# Recognition of a molybdopterin synthase sulfur carrier subunit by a helical minibinder

A phenylalanine near the start of the target chain presented its ring to the binder, flanked by hydrophobic strand residues and polar loops. The target was the molybdopterin synthase sulfur carrier subunit from Hyphomicrobiales, and the binder was an 89-residue helical protein. All structures and outcomes described here were computed, and none was measured in an assay.

Target sequence: MKIKYFAWVAEIIDKREEEIKVPEHVTDVKTLINFLCTMGGSYEAAFANRKQIKFAINQKISRSDSKITNNDEVAFFPPMTGG

Starting binder: GAEEREQRRGVREAVLQFRQADRRFRAFLASGGSARLRQAFLDDLYILLFMLNLLDEPTRQAFYEAIRARFGEEAREPLAEVQAKRAAQ

Predicted starting complex, target first:
């Protein structure tokens, strides 16, 4: 699974992208975030307010219950800010 | 109707995101080409491109034209990538 991070999400995680193989129980964005948070404190910090984070699966904005596989690309980014 | 309002809402949000990417682009240009500011622009451009994938094709193409016209060379690779991946779906 390729994962991309944008804007302040990338700054907190200190990565712009990575490729990982996720366990079988990681089947949607929600379980993916839970798994990433087990990998280190930077992920916990970035996802502390996960309601403020948007997702794209294969470059299409998606919901947290959307299904994913290890062959997908997932992007995490903040919501749009006004002016 | 409700579909027209939803389409107009999506377009308004994309316009706001375009303006945010343009603000980053102006800062990048004013800096004389700062790599950090270039990356901030690219992040906001990719977010815009993800939003455009939810819009109807004529509207999405109009945004692609505006992106090419405004951001030029700096947008060529992101546009090519998104369009190629969309064509492969």
């Amino acid at each position: 699974m390729k994962i991309k991070y944008f804007a302040w999400v990338a700054e907190i995680i200190d990565k712009r992208e990575e490729e990982i193989k996720v366990p079988e129980h990681v089947t949607d964005v929600k379980t993916l975030i839970n798994f990433l948070c087990t990998m280190g404190g930077s992920y916990e910090a970035a996802f502390a307010n996960r309601k403020q984070i948007k997702f794209a699966i294969n470059q299409k904005i998606s919901r947290s219950d959307s299904k994913i596989t290890n062959n997908d690309e997932v992007a995490f980014f903040p919501p749009m800010t006004g002016g | 109707g409700a579909e027209e309002r939803e389409q107009r809402r999506g377009v308004r949000e994309a316009v706001l995101q375009f303006r945010q990417a343009d603000r980053r682009f102006r800062a990048f240009l004013a800096s004389g080409g700062s790599a950090r500011l270039r990356q901030a622009f690219l992040d906001d451009l990719y977010i815009l491109l993800f939003m455009l994938n939810l819009l109807d094709e004529p509207t999405r193409q109009a945004f692609y034209e505006a992106i090419r016209a405004r951001f030029g060379e700096e947008a060529r690779e992101p546009l090519a990538e998104v369009q190629a991946k969309r064509a492969a779906q």

That phenylalanine, Phe6, met Asp43, Tyr46 and Phe50 from the binder's helix 2. Helix 1 lay against the target's Met80, and helix 4 approached its Lys4 and Glu73. Each variant was made from, and compared with, the best design so far, called the reference. Substitutions always refer to the binder.

## Helix 2, from Arg16 to the target's Gln59 loop

The first substitution, Q39S, shortened a glutamine that rested against the target's Arg16. The variant was predicted to bind more weakly and was set aside. Serine only grazed the arginine, probably for lack of reach, and the binder's Gln89 lost a hydrogen bond to the backbone of target Asn58.

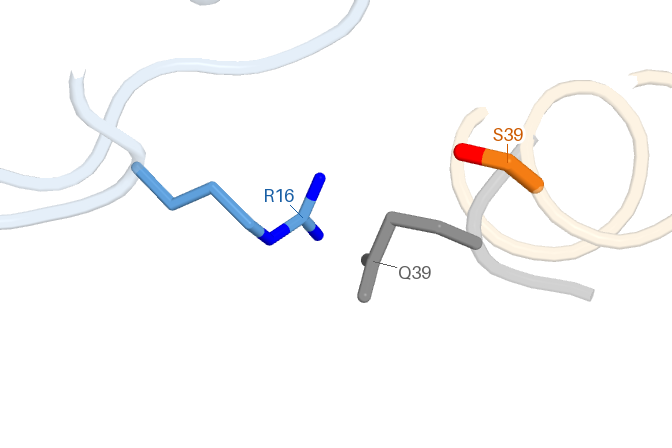
Q39S beside target Arg16, with the old side chain in gray, the new one in orange and target residues in blue. In every panel, a dashed line is a polar contact in that particular model; the description keeps to bonds found in a majority of the models.

N53S replaced an asparagine that was hydrogen-bonded to the backbone of the target's Gln59. Predicted affinity increased greatly, and this variant became the reference. Serine lay against target Lys60 and bonded to the backbone of Ile61 instead. A small polar side chain could evidently reach a different part of the loop, which may have suited this version of the binder.

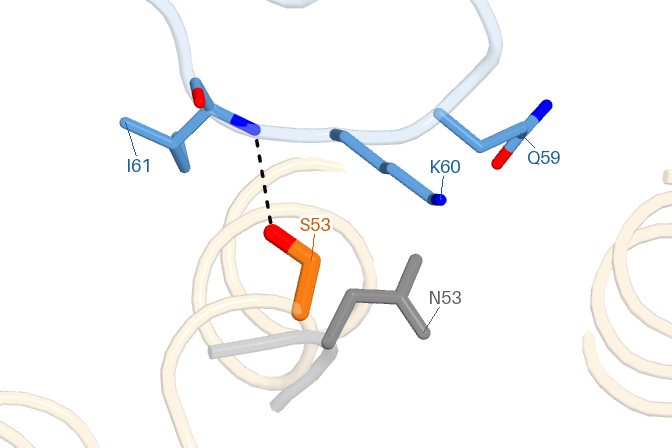
N53S with target Gln59, Lys60 and Ile61.

G1S, L54V and A62R came together. Leu54 was by then touching the target's Ile61, while Gly1 and Ala62 had no steady contact with the target. The variant was predicted to bind more tightly, and all three substitutions were carried forward. Val54 kept the Ile61 contact, and the other two positions still had no steady partner. The contacts did not explain the gain, and no single substitution could be credited.

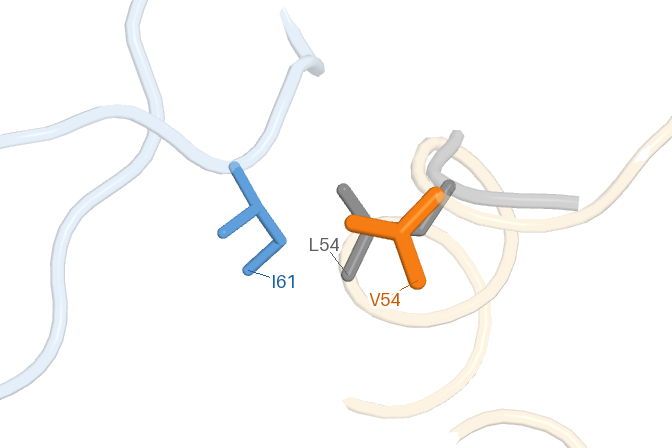
L54V next to target Ile61.

S53Y put an aromatic ring in place of the serine that touched target Lys60 and bonded to the Ile61 backbone. Predicted affinity fell sharply, so serine stayed. Tyrosine leaned on Gln59 and Lys60 without a backbone hydrogen bond. The binder's Met51 gained contact with Ile61 as Val54 lost it. The ring was probably too bulky to bring its hydroxyl to the loop's main chain.

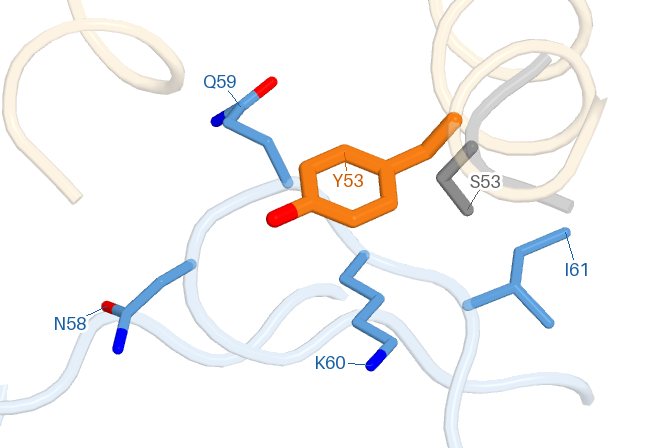
S53Y among target Asn58, Gln59, Lys60 and Ile61.

S53N exchanged the same serine, with its Lys60 and Ile61 contacts, for the original asparagine. The variant was predicted to bind more tightly and became the reference. Asn53 bonded to the target's Gln59 backbone and also touched Lys60. The binder's Phe50 gained a backbone-to-backbone hydrogen bond with Ile61, Met51 reached Ile61, and Val54 shifted to Lys60, although Glu13 left target Met80.

Serine and asparagine had thus each been preferred once. The three intervening substitutions, including the adjacent L54V, may have changed how the helix sat against the loop, though variability in the predictions could also have contributed.

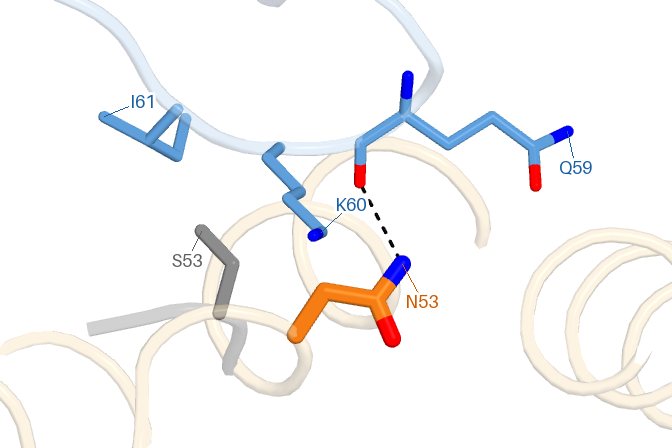
S53N with target Gln59, Lys60 and Ile61.

## The flanks at Lys4, Arg16 and Met80

On helix 4, E81H replaced a glutamate that formed a salt bridge with the target's Lys4. The variant was predicted to bind much more weakly and was dropped. Histidine merely brushed Lys4 and Gln59, and the binder's Gln89 lost a hydrogen bond to target Lys60. A largely neutral ring was probably a poor substitute for a carboxylate beside lysine, though the lost salt bridge may not have been the whole cause.

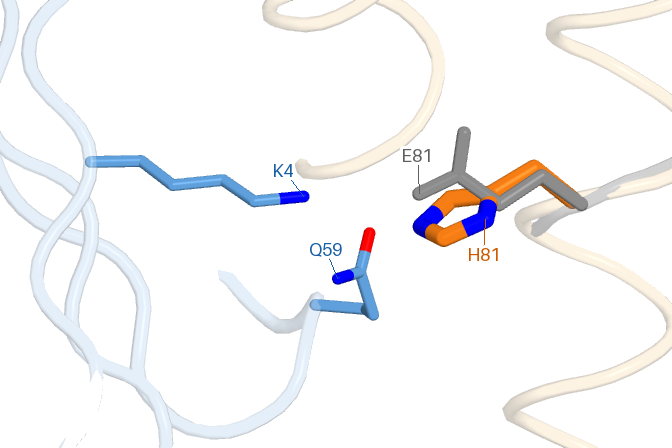
E81H near target Lys4 and Gln59.

Q39M offered the target's Arg16 a nonpolar neighbour about as long as the glutamine that lay against it. Predicted affinity decreased, and glutamine was retained. Methionine still touched Arg16, while contacts lapsed between binder Asp43 and target Ala7 and between binder Val82 and target Gln59. Taken with Q39S, this suggested that both length and polarity counted here.

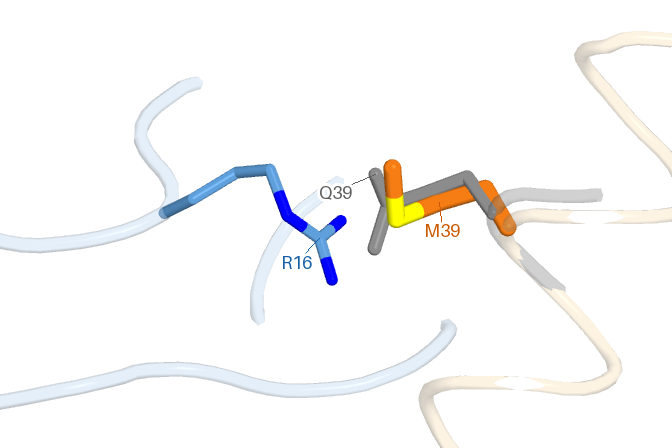
Q39M beside target Arg16.

On helix 1, Q17M changed a glutamine in contact with the target's Met80. Predicted affinity was essentially unchanged, and the reference stood. Methionine kept the contact, the binder's Glu13 returned to Met80, and its Gln20 bonded to the backbone of target Thr81. Either flexible side chain seemed adequate beside Met80.

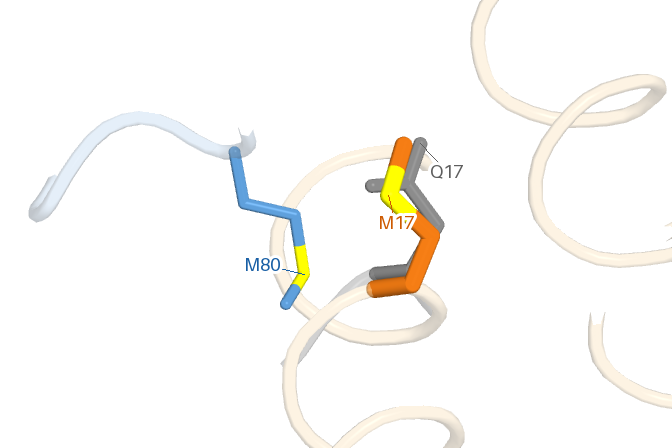
Q17M against target Met80.

## Helix 2 around the target's Phe6 and Ala7

D43E lengthened an aspartate that touched target Phe6 and Ala7, hydrogen-bonded to the Ala7 backbone and formed a salt bridge with Arg16. A large decrease in predicted affinity followed, and aspartate was kept. Glutamate preserved both polar interactions and the Phe6 contact but no longer fitted closely against Ala7. The binder's Gln39 left Arg16, while Ile47 reached Phe6. The extra methylene may have strained a site where the carboxylate needed precise placement.

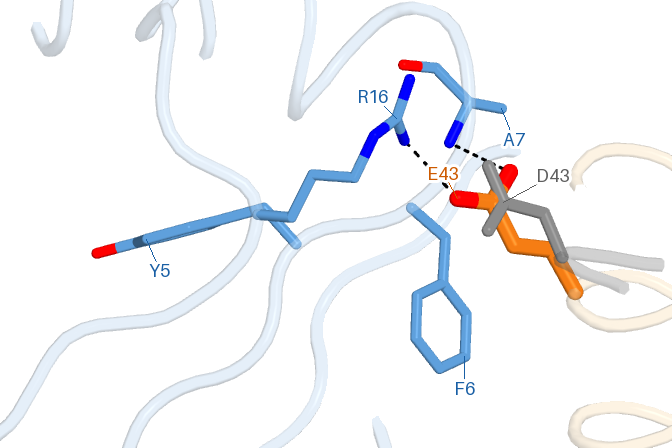
D43E with target Tyr5, Phe6, Ala7 and Arg16.

L49S removed a leucine that only skimmed the target's Gln59. The variant was predicted to bind about as well as the reference and was not adopted. Serine was equally peripheral. Elsewhere, the binder's Ile47 and Val54 gained hydrophobic contacts, while the Glu81 salt bridge and the contacts of Asp43 with target Ala7 and Val82 with target Gln59 disappeared. Such losses alone therefore did not necessarily lower predicted affinity.

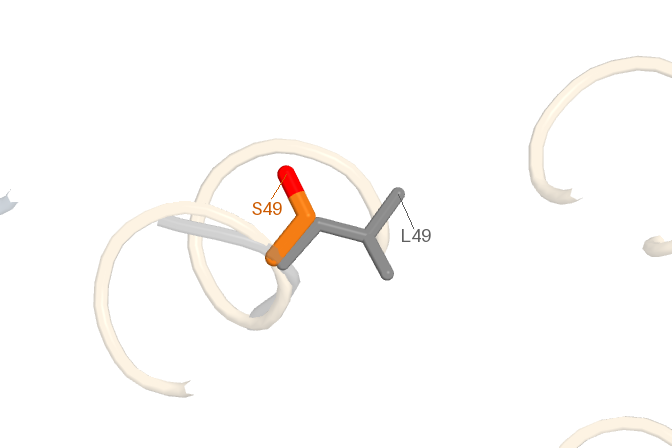
L49S, with no target residue close enough to be drawn.

D43N kept the size of the aspartate that bridged the target's Ala7 backbone and Arg16, but removed its charge. The variant was predicted to bind far more weakly and was discarded. No reliable binding arrangement emerged, so its contacts could not be interpreted. An amide cannot form a salt bridge, and the result suggested that the negative charge mattered.

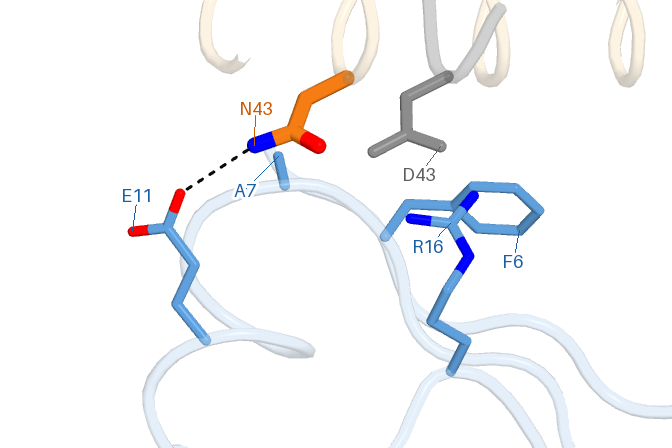
D43N with target Phe6, Ala7, Glu11 and Arg16.

D43Y replaced the same aspartate, nestled by target Phe6, Ala7 and Arg16, with a large neutral ring. Predicted affinity again dropped steeply, and the reference remained. This complex could not be modelled with confidence either. Together, the substitutions at position 43 pointed to a need for both a negative charge and a short side chain.

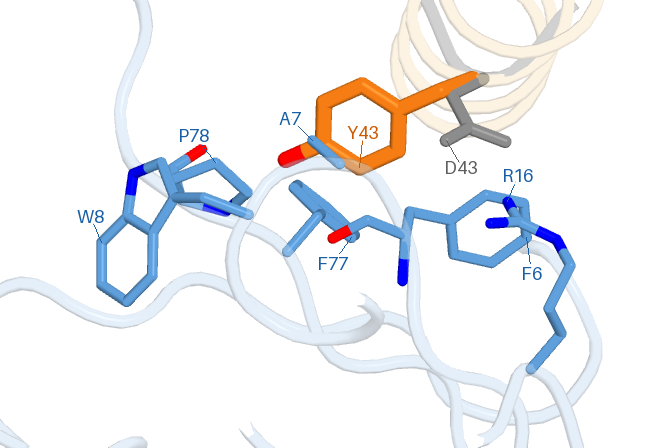
D43Y laid onto the earlier design's pose, with target Phe6, Ala7, Trp8, Arg16, Phe77 and Pro78.

## Helices 2 and 4 across the site

One variant combined N53F, E81P and K85R. Asn53 had engaged the target's Gln59 backbone and Lys60, and Glu81 had paired with its Lys4. Lys85 had touched target Gln59 and paired with Glu73, while lying near the like-charged Lys4. The variant was predicted to bind much more weakly and was not kept. Its placement on the target was uncertain. Phenylalanine lacks a hydrogen-bonding side chain and proline tends to disrupt helices, but the individual effects could not be separated.

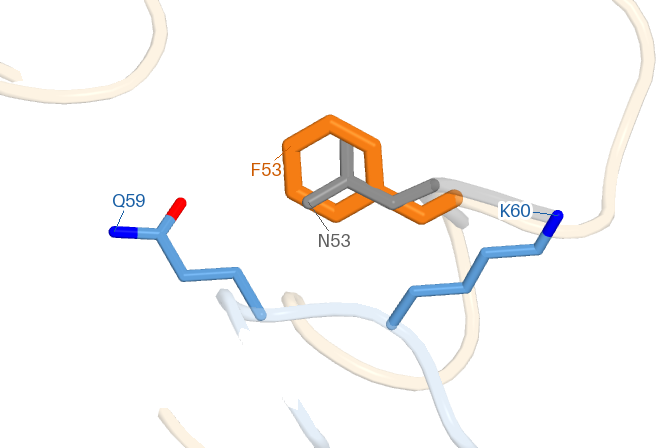
N53F with target Gln59 and Lys60.

Y46K exchanged the tyrosine lying against the target's Phe6 for lysine. Predicted affinity decreased greatly, so tyrosine stayed. Lysine still reached Phe6, but a flexible, charged chain probably covered the ring less well than another aromatic group. Several contacts also lapsed, including the binder's Glu81 salt bridge, although L49S had tolerated the same losses.

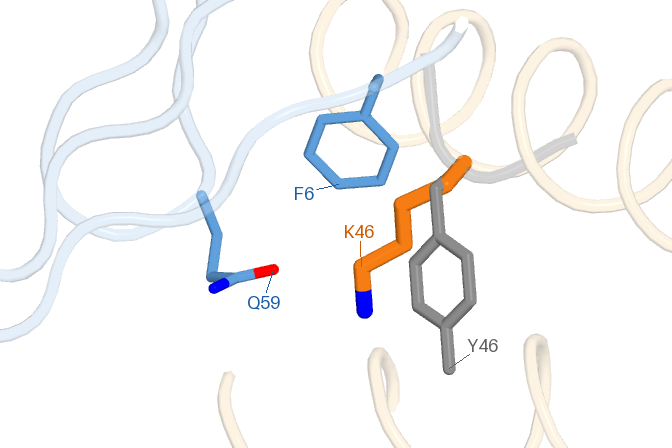
Y46K beside target Phe6 and Gln59.

A35P changed an alanine with no steady target contact. Predicted affinity stayed about level, and the substitution was not carried forward. Proline made no steady contact either, and its position near the start of helix 2 may have made it tolerable. Elsewhere, the target's Arg63 gained a salt bridge with binder Glu6 but also came close to the like-charged binder Arg9.

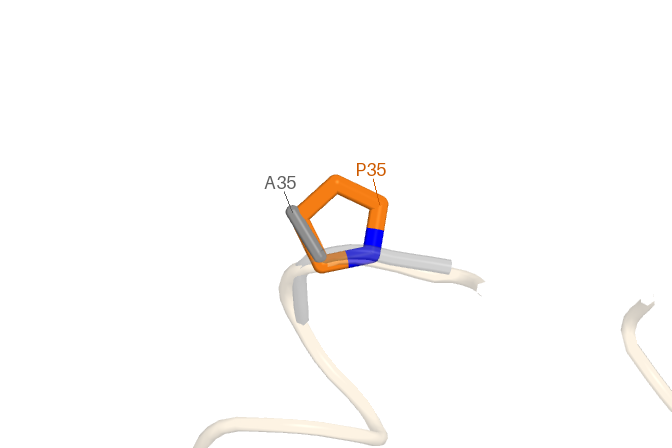
A35P, with no target residue near enough to be shown.

V82L enlarged a valine that touched the target's Gln59. This variant was predicted to bind more weakly, and valine was retained. Leucine kept the contact, while the binder's Gln89 switched a hydrogen bond from target Lys60 to Gln59. The added bulk may have nudged the end of helix 4, but the contacts offered no clear explanation.

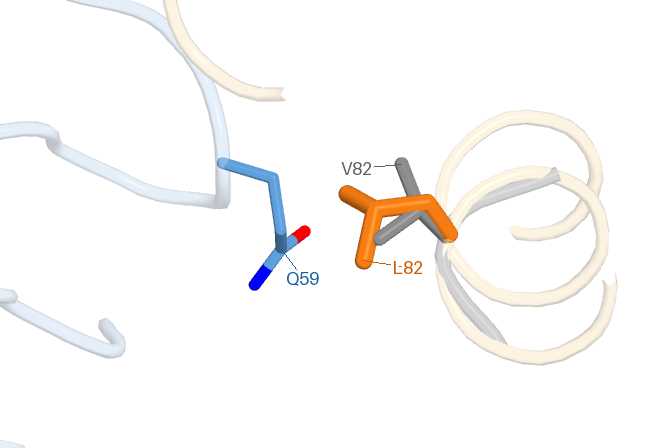
V82L against target Gln59.

Q39K, D43E and Y46I jointly changed the glutamine beside target Arg16, the aspartate bridging Ala7 and Arg16, and the tyrosine on Phe6. A large loss of predicted affinity resulted, leaving the reference in place. Lys39 brought a positive charge close to Arg16, Glu43 again lacked the close fit against Ala7, and Ile46 touched Phe6 without an aromatic ring. D43E had been very unfavourable alone, so the other two substitutions could not be judged from this variant.

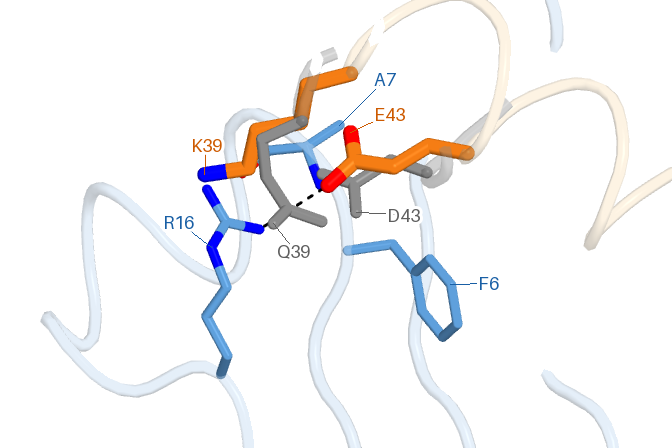
D43E and Q39K with target Phe6, Ala7 and Arg16.

## The interface as a whole

The best design was the reference established by S53N. With asparagine restored at position 53, it differed from the start only by G1S, L54V and A62R. It was predicted to bind far more tightly than the starting binder, with a confidently modelled interface.

Final binder: SAEEREQRRGVREAVLQFRQADRRFRAFLASGGSARLRQAFLDDLYILLFMLNVLDEPTRQRFYEAIRARFGEEAREPLAEVQAKRAAQ

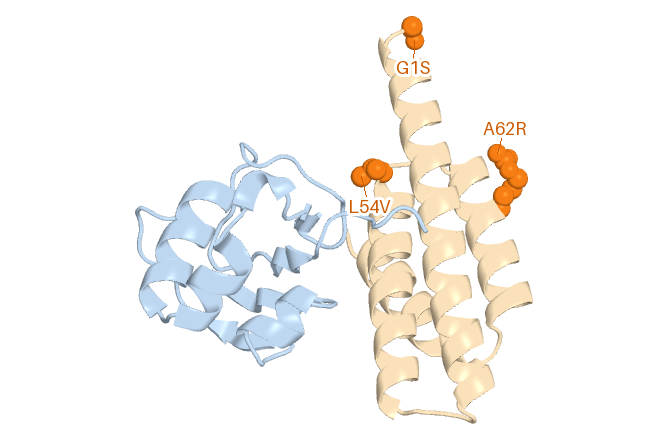
The final complex, with the target in pale blue, the binder in pale orange and side chains that differ from the start as orange spheres.

The predictions favoured a hydrophobic centre held between closely fitted polar groups. The binder's Phe50 spanned target Phe6, Ala56, Gln59, Ile61, Ala75 and Phe77, supported by binder Ile47 and Met51, although none of these three was varied. The preferred side chains around them were a short carboxylate at position 43 for the target's Ala7 backbone and Arg16, an aromatic ring at 46 for Phe6, and glutamine at 39 beside Arg16. Position 53 favoured a compact polar residue able to bond to the target's loop backbone, with the choice between asparagine and serine apparently depending on context. On helix 4, glutamate at 81 opposite target Lys4 and valine at 82 were preferred.

Positions 17, 35 and 49 tolerated the substitutions tried. The predictions argued against lengthening or neutralising Asp43, placing an aromatic ring at 53, exchanging Tyr46 for lysine, and giving up the acid at 81.